A nanobody against a NUDIX hydrolase

An arginine on a helix, right after a proline, marks this site on a NUDIX hydrolase from Thermomonosporaceae, offering both a long stem to pack against and a charged tip. All structures and binding outcomes here are computed, and none is measured.

Target: MKIPFGVPRHARGRYGSLVARIWRRLGGRAQWRLARLRHQTFLVYAGGIVRDEKGRILLLRHRMWPAYRAWGLPGGYVNAGERLEDGVTREVREETSLEVSVTGPPLRLDSGFQHRIEAYFEALLVGGRLEIDAAEILEARWCALDALPDEMSPRLRTVIRALDLATG

Starting nanobody: QVQLQESGGGLVQAGGSLRLSCAASGSTSSIEVMGWYRQAPGKEREFVAAINKGGVIDYADSVKGRFTISRDNAKNTVYLQMNSLKPEDTAVYYCAVTSSSNPDKDYWGQGTQVTVSS

In silico complex, binder last:
Amino acid sequence: MKIPFGVPRHARGRYGSLVARIWRRLGGRAQWRLARLRHQTFLVYAGGIVRDEKGRILLLRHRMWPAYRAWGLPGGYVNAGERLEDGVTREVREETSLEVSVTGPPLRLDSGFQHRIEAYFEALLVGGRLEIDAAEILEARWCALDALPDEMSPRLRTVIRALDLATG
Amino acid sequence: QVQLQESGGGLVQAGGSLRLSCAASGSTSSIEVMGWYRQAPGKEREFVAAINKGGVIDYADSVKGRFTISRDNAKNTVYLQMNSLKPEDTAVYYCAVTSSSNPDKDYWGQGTQVTVSS
Repeated sequence: MKIPFGVPRHARGRYGSLVARIWRRLGGRAQWRLARLRHQTFLVYAGGIVRDEKGRILLLRHRMWPAYRAWGLPGGYVNAGERLEDGVTREVREETSLEVSVTGPPLRLDSGFQHRIEAYFEALLVGGRLEIDAAEILEARWCALDALPDEMSPRLRTVIRALDLATG
Repeated sequence: QVQLQESGGGLVQAGGSLRLSCAASGSTSSIEVMGWYRQAPGKEREFVAAINKGGVIDYADSVKGRFTISRDNAKNTVYLQMNSLKPEDTAVYYCAVTSSSNPDKDYWGQGTQVTVSS
């Protein structure tokens, strides 16, 4: 037996409106919790393109990454409540003691990953002395864009190459 | 899960050419980057070439101008055309794939031997 539910078209909107009123009565914290249960969440990685006066970029060799792909950009995951730009400046400072300024939008935003969004920013060098965090970083190098280290993931190489092609 | 099948290796005289292929199967809808590495006896594995889904390419300096990477996204296959081969190109060539579902994990083929005789 089909339940003969001839709900008029105008009455169907009343059920949606009721749900909307109930939803709006929830506090913002509760709405956020429900949204997180119903939607996927992503980690956000923010990386910095730090250039010297010759246009070389700063790369770091990471102690804890596999040796064949240990080289990468300064950066890391963004904390809850932290702006992406501030995540870049914090990570660069923590890893290298350099002070950078991030003033523009991301040069690249990679959103096709299942669990991660990656944002890459130009990070203008404004101060500090390069002193690596030896607990995490084995080596820092200023690399020409056409002479990247072999020990870099193929994915990151194509990211950097795309940024080189896009910069005028 | 991604499975990779390489083909096209072999023995060739210096100055000759070979074309390597690597077909990906399995969970291929999320493949972002495909590329080639090589490892010669007694040496570390080294980068050769990579291409992303959008066609952005990078080459190692040692192969620029001699090797050409390409991919067929519909077939999930990457190719490496190797021209002007030198004895120094002798190595096992490995196909590598990075998936968007886990960008920190690379999938590797079993490798195909390329031998360039002088």

Numbering is sequential along each chain and follows no antibody scheme. Initially, the binder's CDR1 lies against target Pro154 and Arg155, CDR2 follows that helix to Ala162, and CDR3 reaches Tyr68, Arg69, Phe113 and Arg116. Every change is to the binder, and each mutant is built on the running best, which is replaced only when bettered.

With Pro103 to Ile and Asp104 to Glu in CDR3, predicted binding deteriorates. The proline rests on target Phe113, Arg116 and Arg155, while the aspartate pairs with Arg116. The mutant cannot be placed reliably; loop shape or the acid's reach may be responsible.

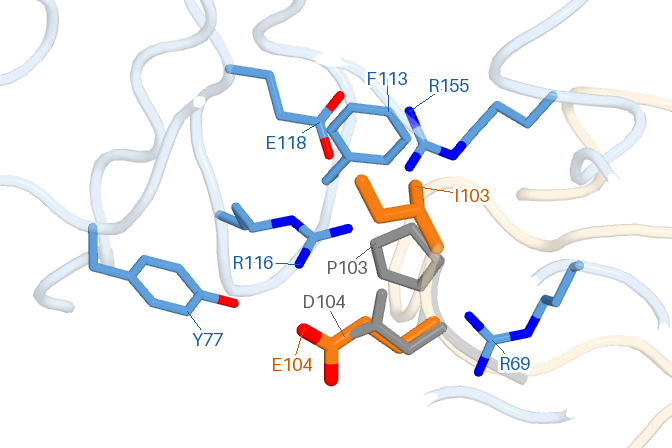
Pro103 to Ile and Asp104 to Glu, overlaid on the earlier pose, with old side chains gray, new ones orange and target residues, including Phe113 and Arg116, blue. Dashes in these pictures mark polar contacts in a single prediction; the text follows the consensus of the predictions, so the two can differ.

Val33 to Thr in CDR1 is predicted to make a tighter binder, and is carried forward. Threonine has much the same shape as valine and keeps the packing on target Pro154 and Arg155, so its hydroxyl may simply suit these polar surroundings. Elsewhere, binder Asp58 gains packing on target Arg161, and binder Asp106 a salt bridge to Arg69.

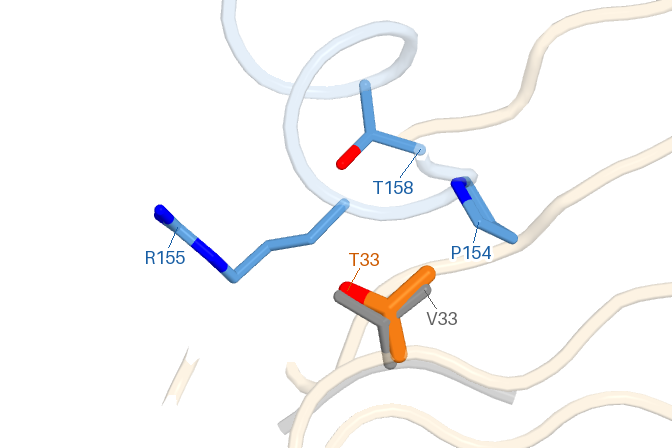
Val33 to Thr beside target Pro154, Arg155 and Thr158.

Against the running best, Thr33 to Leu with Asp104 to Leu ranks far lower for predicted binding, and has no dependable pose. Leucine might crowd target Pro154 from position 33, and at 104 it cannot pair with Arg116.

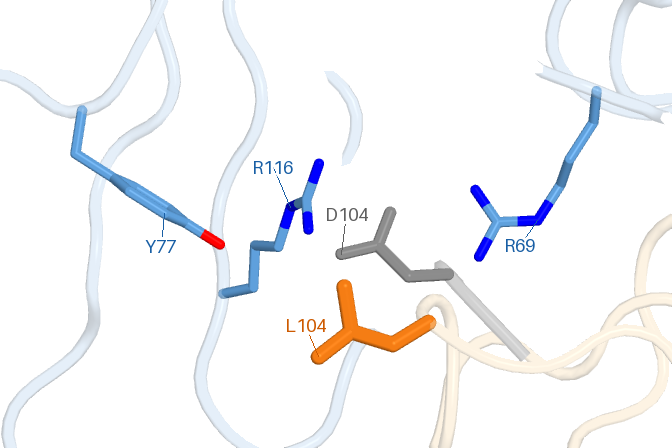
Asp104 to Leu on the earlier pose, near target Arg69 and Arg116.

Under Ala50 to Gln, Asn52 to Gln and Asp58 to Lys, all in CDR2, the interface is expected to become much weaker. The original residues line the target helix, where the aspartate bridges Arg157 and Arg161. The new arrangement is uncertain, but a lysine facing those arginines is plausibly repelled.

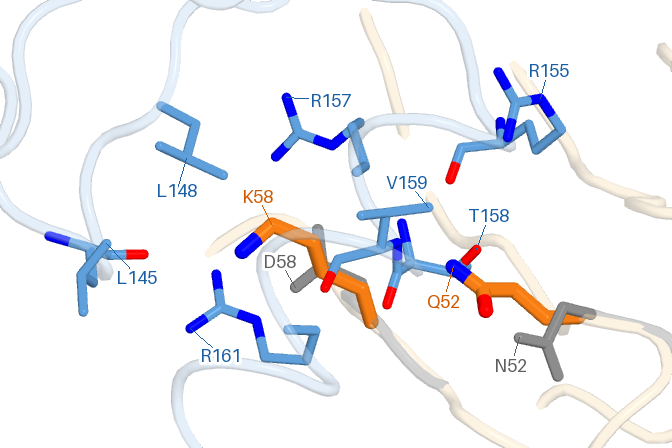
Asp58 to Lys and Asn52 to Gln on the earlier pose, near target Arg157, Thr158 and Arg161.

With Pro103 to Met, Lys105 to Trp and Asp106 to Tyr, modelled binding deteriorates sharply and no clear pose emerges. The lysine only grazes target Arg69, whereas the aspartate pairs with it and hydrogen-bonds to Tyr68. Lost charge or added bulk could each contribute.

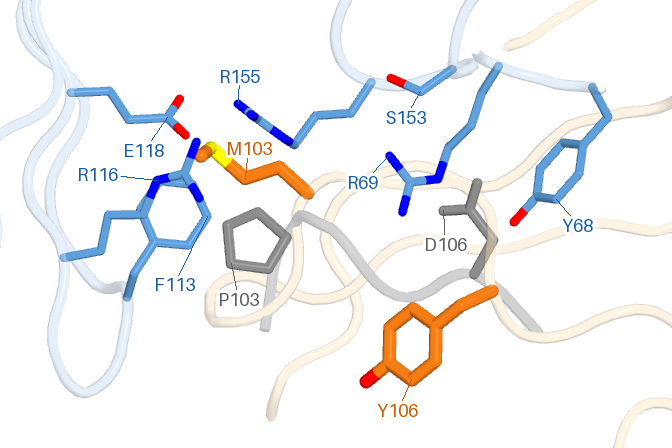
Pro103 to Met and Asp106 to Tyr on the earlier pose, near target Tyr68, Arg69 and Phe113.

Ser101 to Arg with Asp104 to Pro is predicted to make a far looser binder, of uncertain placement. The serine merely brushes target Gln114, but the changes add positive charge near target arginines, remove the partner of Arg116 and constrain the backbone.

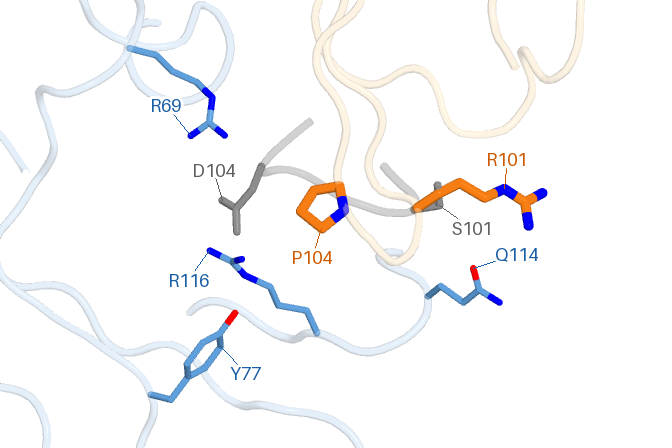
Ser101 to Arg and Asp104 to Pro on the earlier pose, near target Gln114 and Arg116.

Compared with the running best, Asp58 to Glu with Pro103 to Trp ranks much lower for computed binding. Glutamate keeps the charge facing target Arg157 and Arg161 but extends it, and tryptophan may be too large beside Phe113 and Arg116. Without a trustworthy pose, both are conjecture.

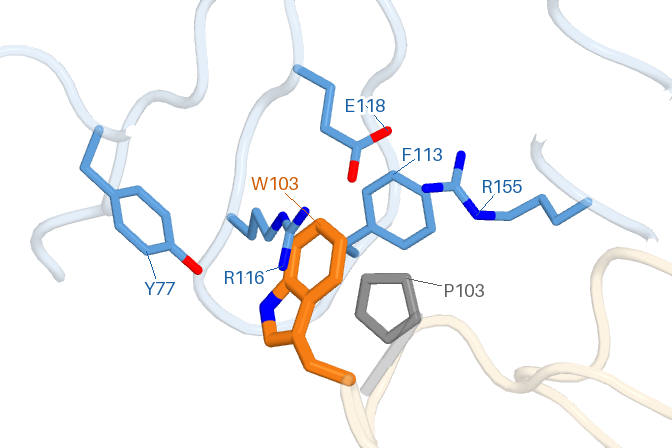
Pro103 to Trp on the earlier pose, near target Phe113 and Arg116.

Under Asn52 to Gln and Asp58 to Tyr, the modelled interface becomes far weaker and ill defined. A longer amide replaces the one against target Thr158, and tyrosine cannot supply the salt bridges to Arg157 and Arg161.

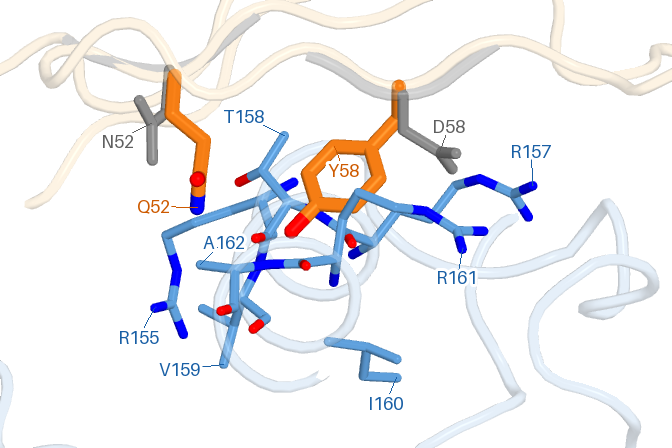
Asn52 to Gln and Asp58 to Tyr on the earlier pose, near target Arg157, Thr158 and Arg161.

With Ile51 to Met, Asp104 to Asn and Asp106 to Met, predicted binding declines and the pose is unresolved. The isoleucine scarcely meets target Thr158, so suspicion falls more on neutralizing the partners of Arg116 and Arg69.

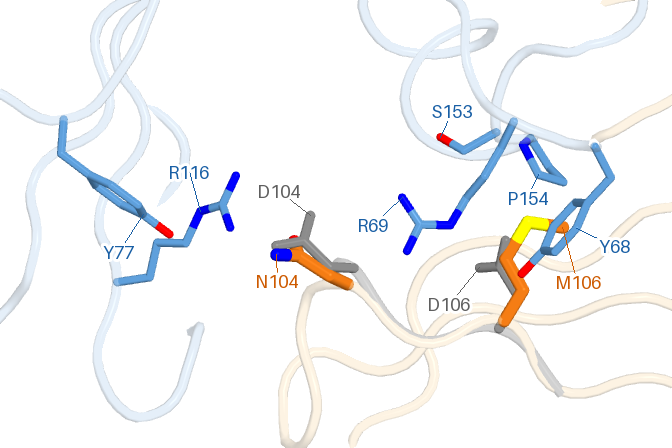
Asp104 to Asn and Asp106 to Met on the earlier pose, near target Arg69 and Arg116.

Asp106 to Glu alone is expected to make a much looser binder, with no convincing placement. Since the charge is unchanged, the bonds to target Tyr68 and Arg69 probably depend on aspartate's shorter reach.

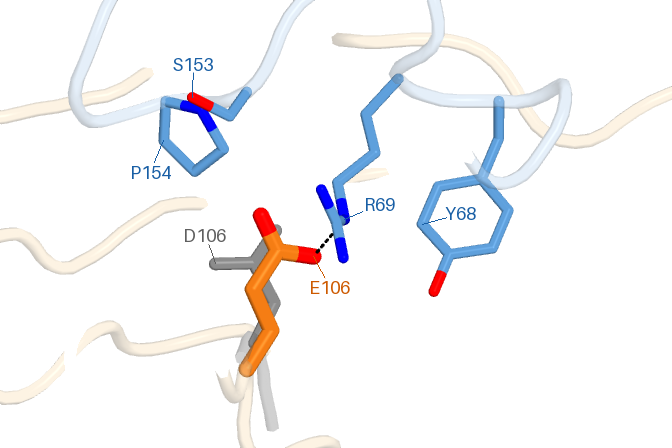
Asp106 to Glu beside target Tyr68 and Arg69.

Benchmarked against the running best, Glu32 to Asp in CDR1 with Val56 to Ile in CDR2 ranks far higher for predicted binding, and both are kept. The shorter acid largely withdraws from target Arg155, while isoleucine retains Thr158 and Arg161 but loses Ala162. Backbone hydrogen bonds appear from binder Phe47 to target Asp150 and from binder Ser101 to Gln114. These contacts do not readily explain so large a gain.

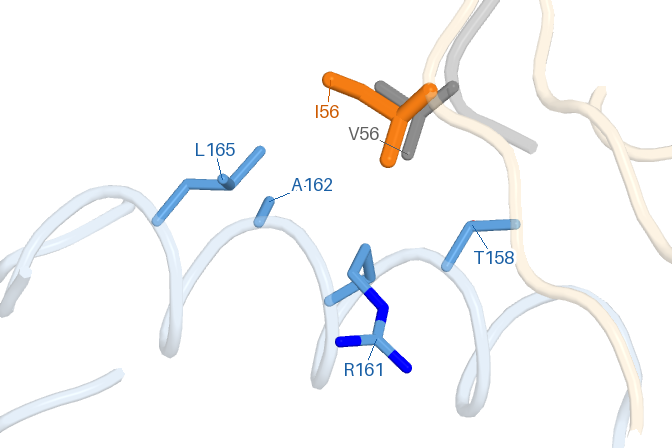
Val56 to Ile beside target Thr158, Arg161 and Ala162.

Under Ser100 to Asp, Asn102 to Leu and Pro103 to Leu, the predicted interface becomes stronger, giving a new running best in a shifted pose. The old serine and asparagine hardly reach the target. Now binder Asp100 forms a salt bridge with target Arg155, packs against Leu109 and hydrogen-bonds to the Asp110 backbone. Binder Leu102 settles among target Leu109, Tyr120, Arg155 and Leu156, a largely nonpolar patch suited to leucine. Binder Leu103 trades proline's contact with Phe113 for Tyr45, Trp65 and Glu118 while keeping Arg116. Binder Asp32 also pairs with Arg155. The credit belongs to the changes jointly.

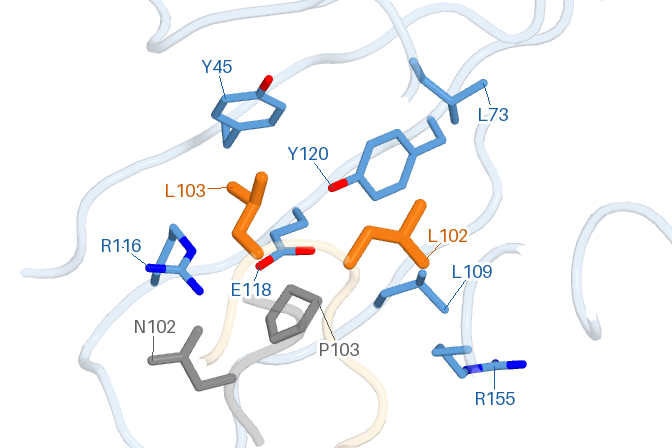
Asn102 to Leu and Pro103 to Leu near target Tyr45, Leu109 and Tyr120, with the old binder overlaid on the new pose.

With Asp100 to Ser and Ser101 to Gly, computed binding falls steeply. The pose moves, and the new serine only skims target Arg155. Glycine gives up the hydrogen bonds of Ser101 to target Arg116 and Glu118 for a backbone bond to Arg116, and may loosen the loop.

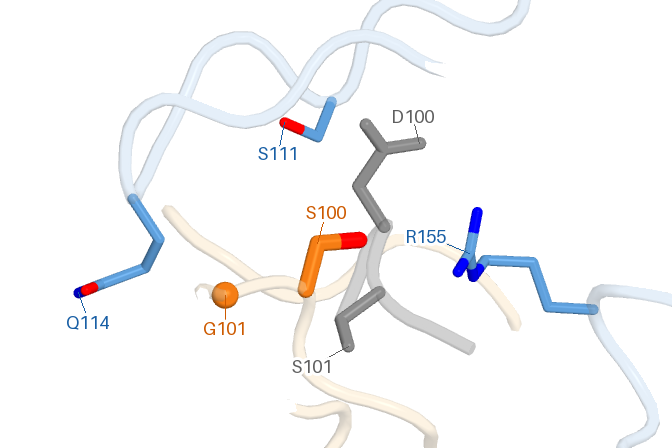
Asp100 to Ser and Ser101 to Gly near target Ser111 and Arg155, in the new pose.

Asp100 to Leu with Leu103 to Pro is predicted to make a looser binder. In a shifted pose, Leu100 finds target Tyr120, Arg155 and Leu156, but the salt bridge is gone and proline makes no lasting contact. The new packing apparently fails to compensate.

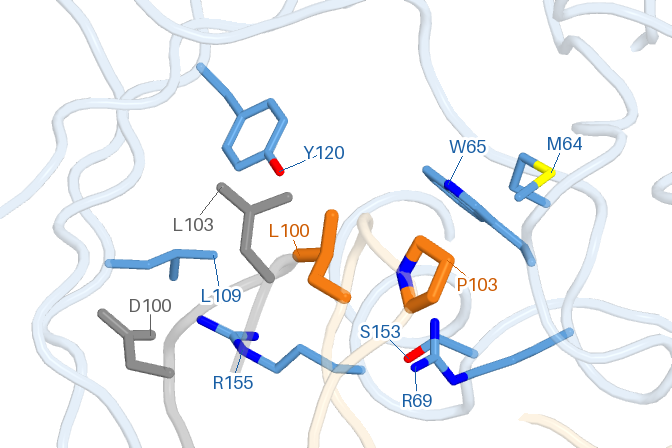
Asp100 to Leu and Leu103 to Pro near target Trp65, Tyr120 and Arg155, in the new pose.

Against the running best, the mutant with Asn52 to Ser, Asp100 to Leu and Leu102 to Asp ranks far lower for predicted binding. As the pose shifts, serine still touches target Thr158, and the new leucine lies on Gly112, Phe113 and Arg155. Binder Asp102 finds no stable partner, presumably because burying charge in the nonpolar patch is costly.

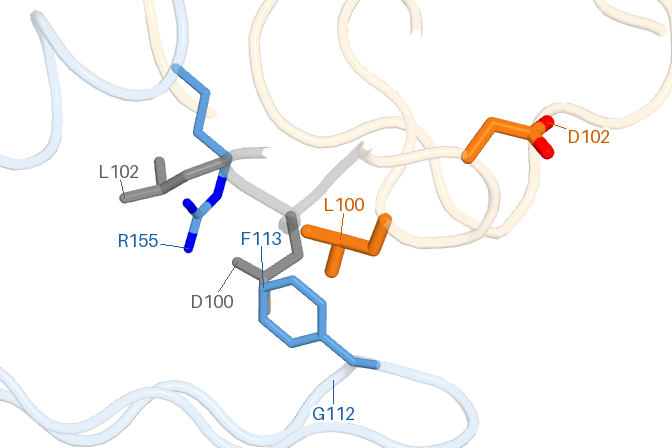
Asp100 to Leu and Leu102 to Asp near target Phe113 and Arg155, in the new pose.

Under Ser99 to Leu in CDR3, the interface is expected to become much weaker. Either residue touches target Phe113, but binder Ser30, Thr98 and Asp100 lose packing on Gly112, Pro154 and Leu109, respectively. The extra bulk may displace the surrounding loops.

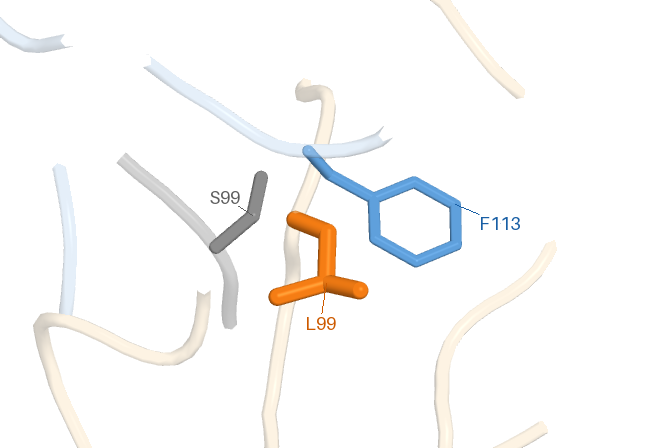
Ser99 to Leu beside target Phe113, with the old binder overlaid on the new pose.

With Ser30 to Ile in CDR1, Ser101 to Glu and Asp106 to Tyr, predicted binding deteriorates greatly and the pose becomes unreliable. Isoleucine might crowd target Gly112 and Phe113, glutamate could repel Glu118, and tyrosine forfeits the salt bridge to Arg69.

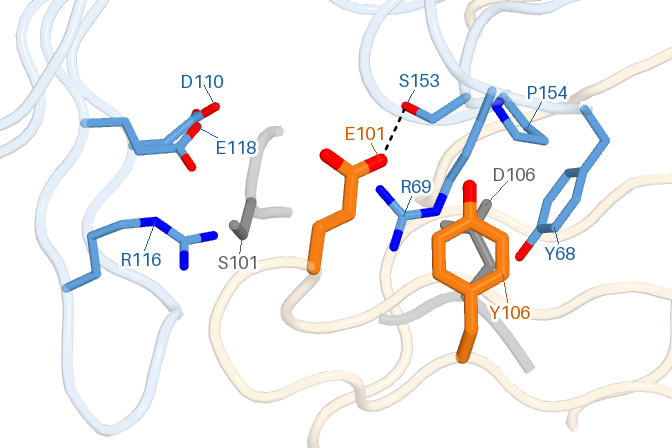
Ser101 to Glu and Asp106 to Tyr near target Arg69, Arg116 and Glu118.

Asp100 to Leu alone is predicted to make a looser binder. Its backbone bond to target Arg155 survives, but the salt bridge and the bond to Asp110 disappear, and binder Asp104 loses its bond to Gly112. This suggests the carboxylate itself matters.

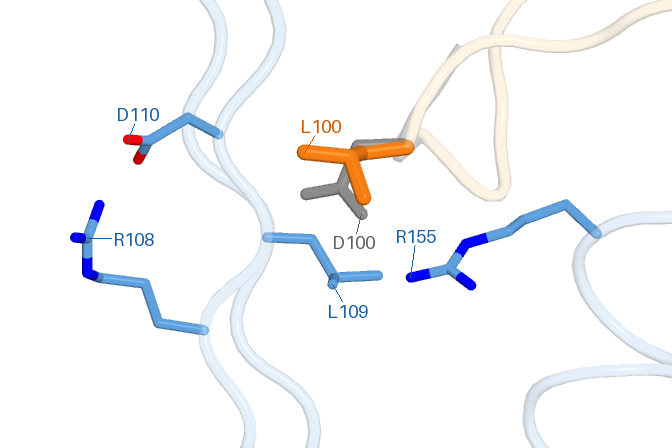
Asp100 to Leu beside target Leu109, Asp110 and Arg155.

The overall best carries Glu32 to Asp, Val33 to Thr, Val56 to Ile, Ser100 to Asp, Asn102 to Leu and Pro103 to Leu. It is predicted to bind far better than the start, with a confidently modelled interface.

Final nanobody: QVQLQESGGGLVQAGGSLRLSCAASGSTSSIDTMGWYRQAPGKEREFVAAINKGGIIDYADSVKGRFTISRDNAKNTVYLQMNSLKPEDTAVYYCAVTSDSLLDKDYWGQGTQVTVSS

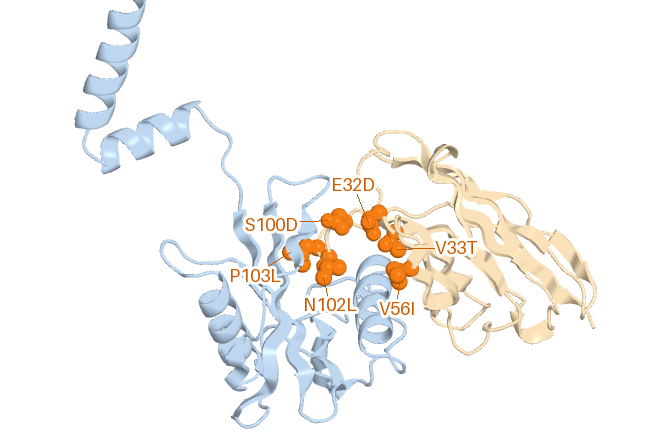
The final complex, target pale blue and binder pale orange, with changed side chains as orange spheres.

The predictions favor short acids facing this target's arginines: binder Asp32 and Asp100 at Arg155, Asp58 at Arg157, Asp104 at Arg116 and Asp106 at Arg69. Of these, only positions 100 and 106 are tested singly. They also favor Thr33 against target Pro154 and, on evidence from combined changes, nonpolar side chains elsewhere: Ile56 on the helix, Leu102 beside target Leu109 and Tyr120, and Leu103 beside Tyr45 and Trp65. Small serines appear to suit binder positions 99 and 101. The predictions argue against bulk at 99, charge at 102, removing or reversing the acids, and even lengthening Asp106 by one carbon.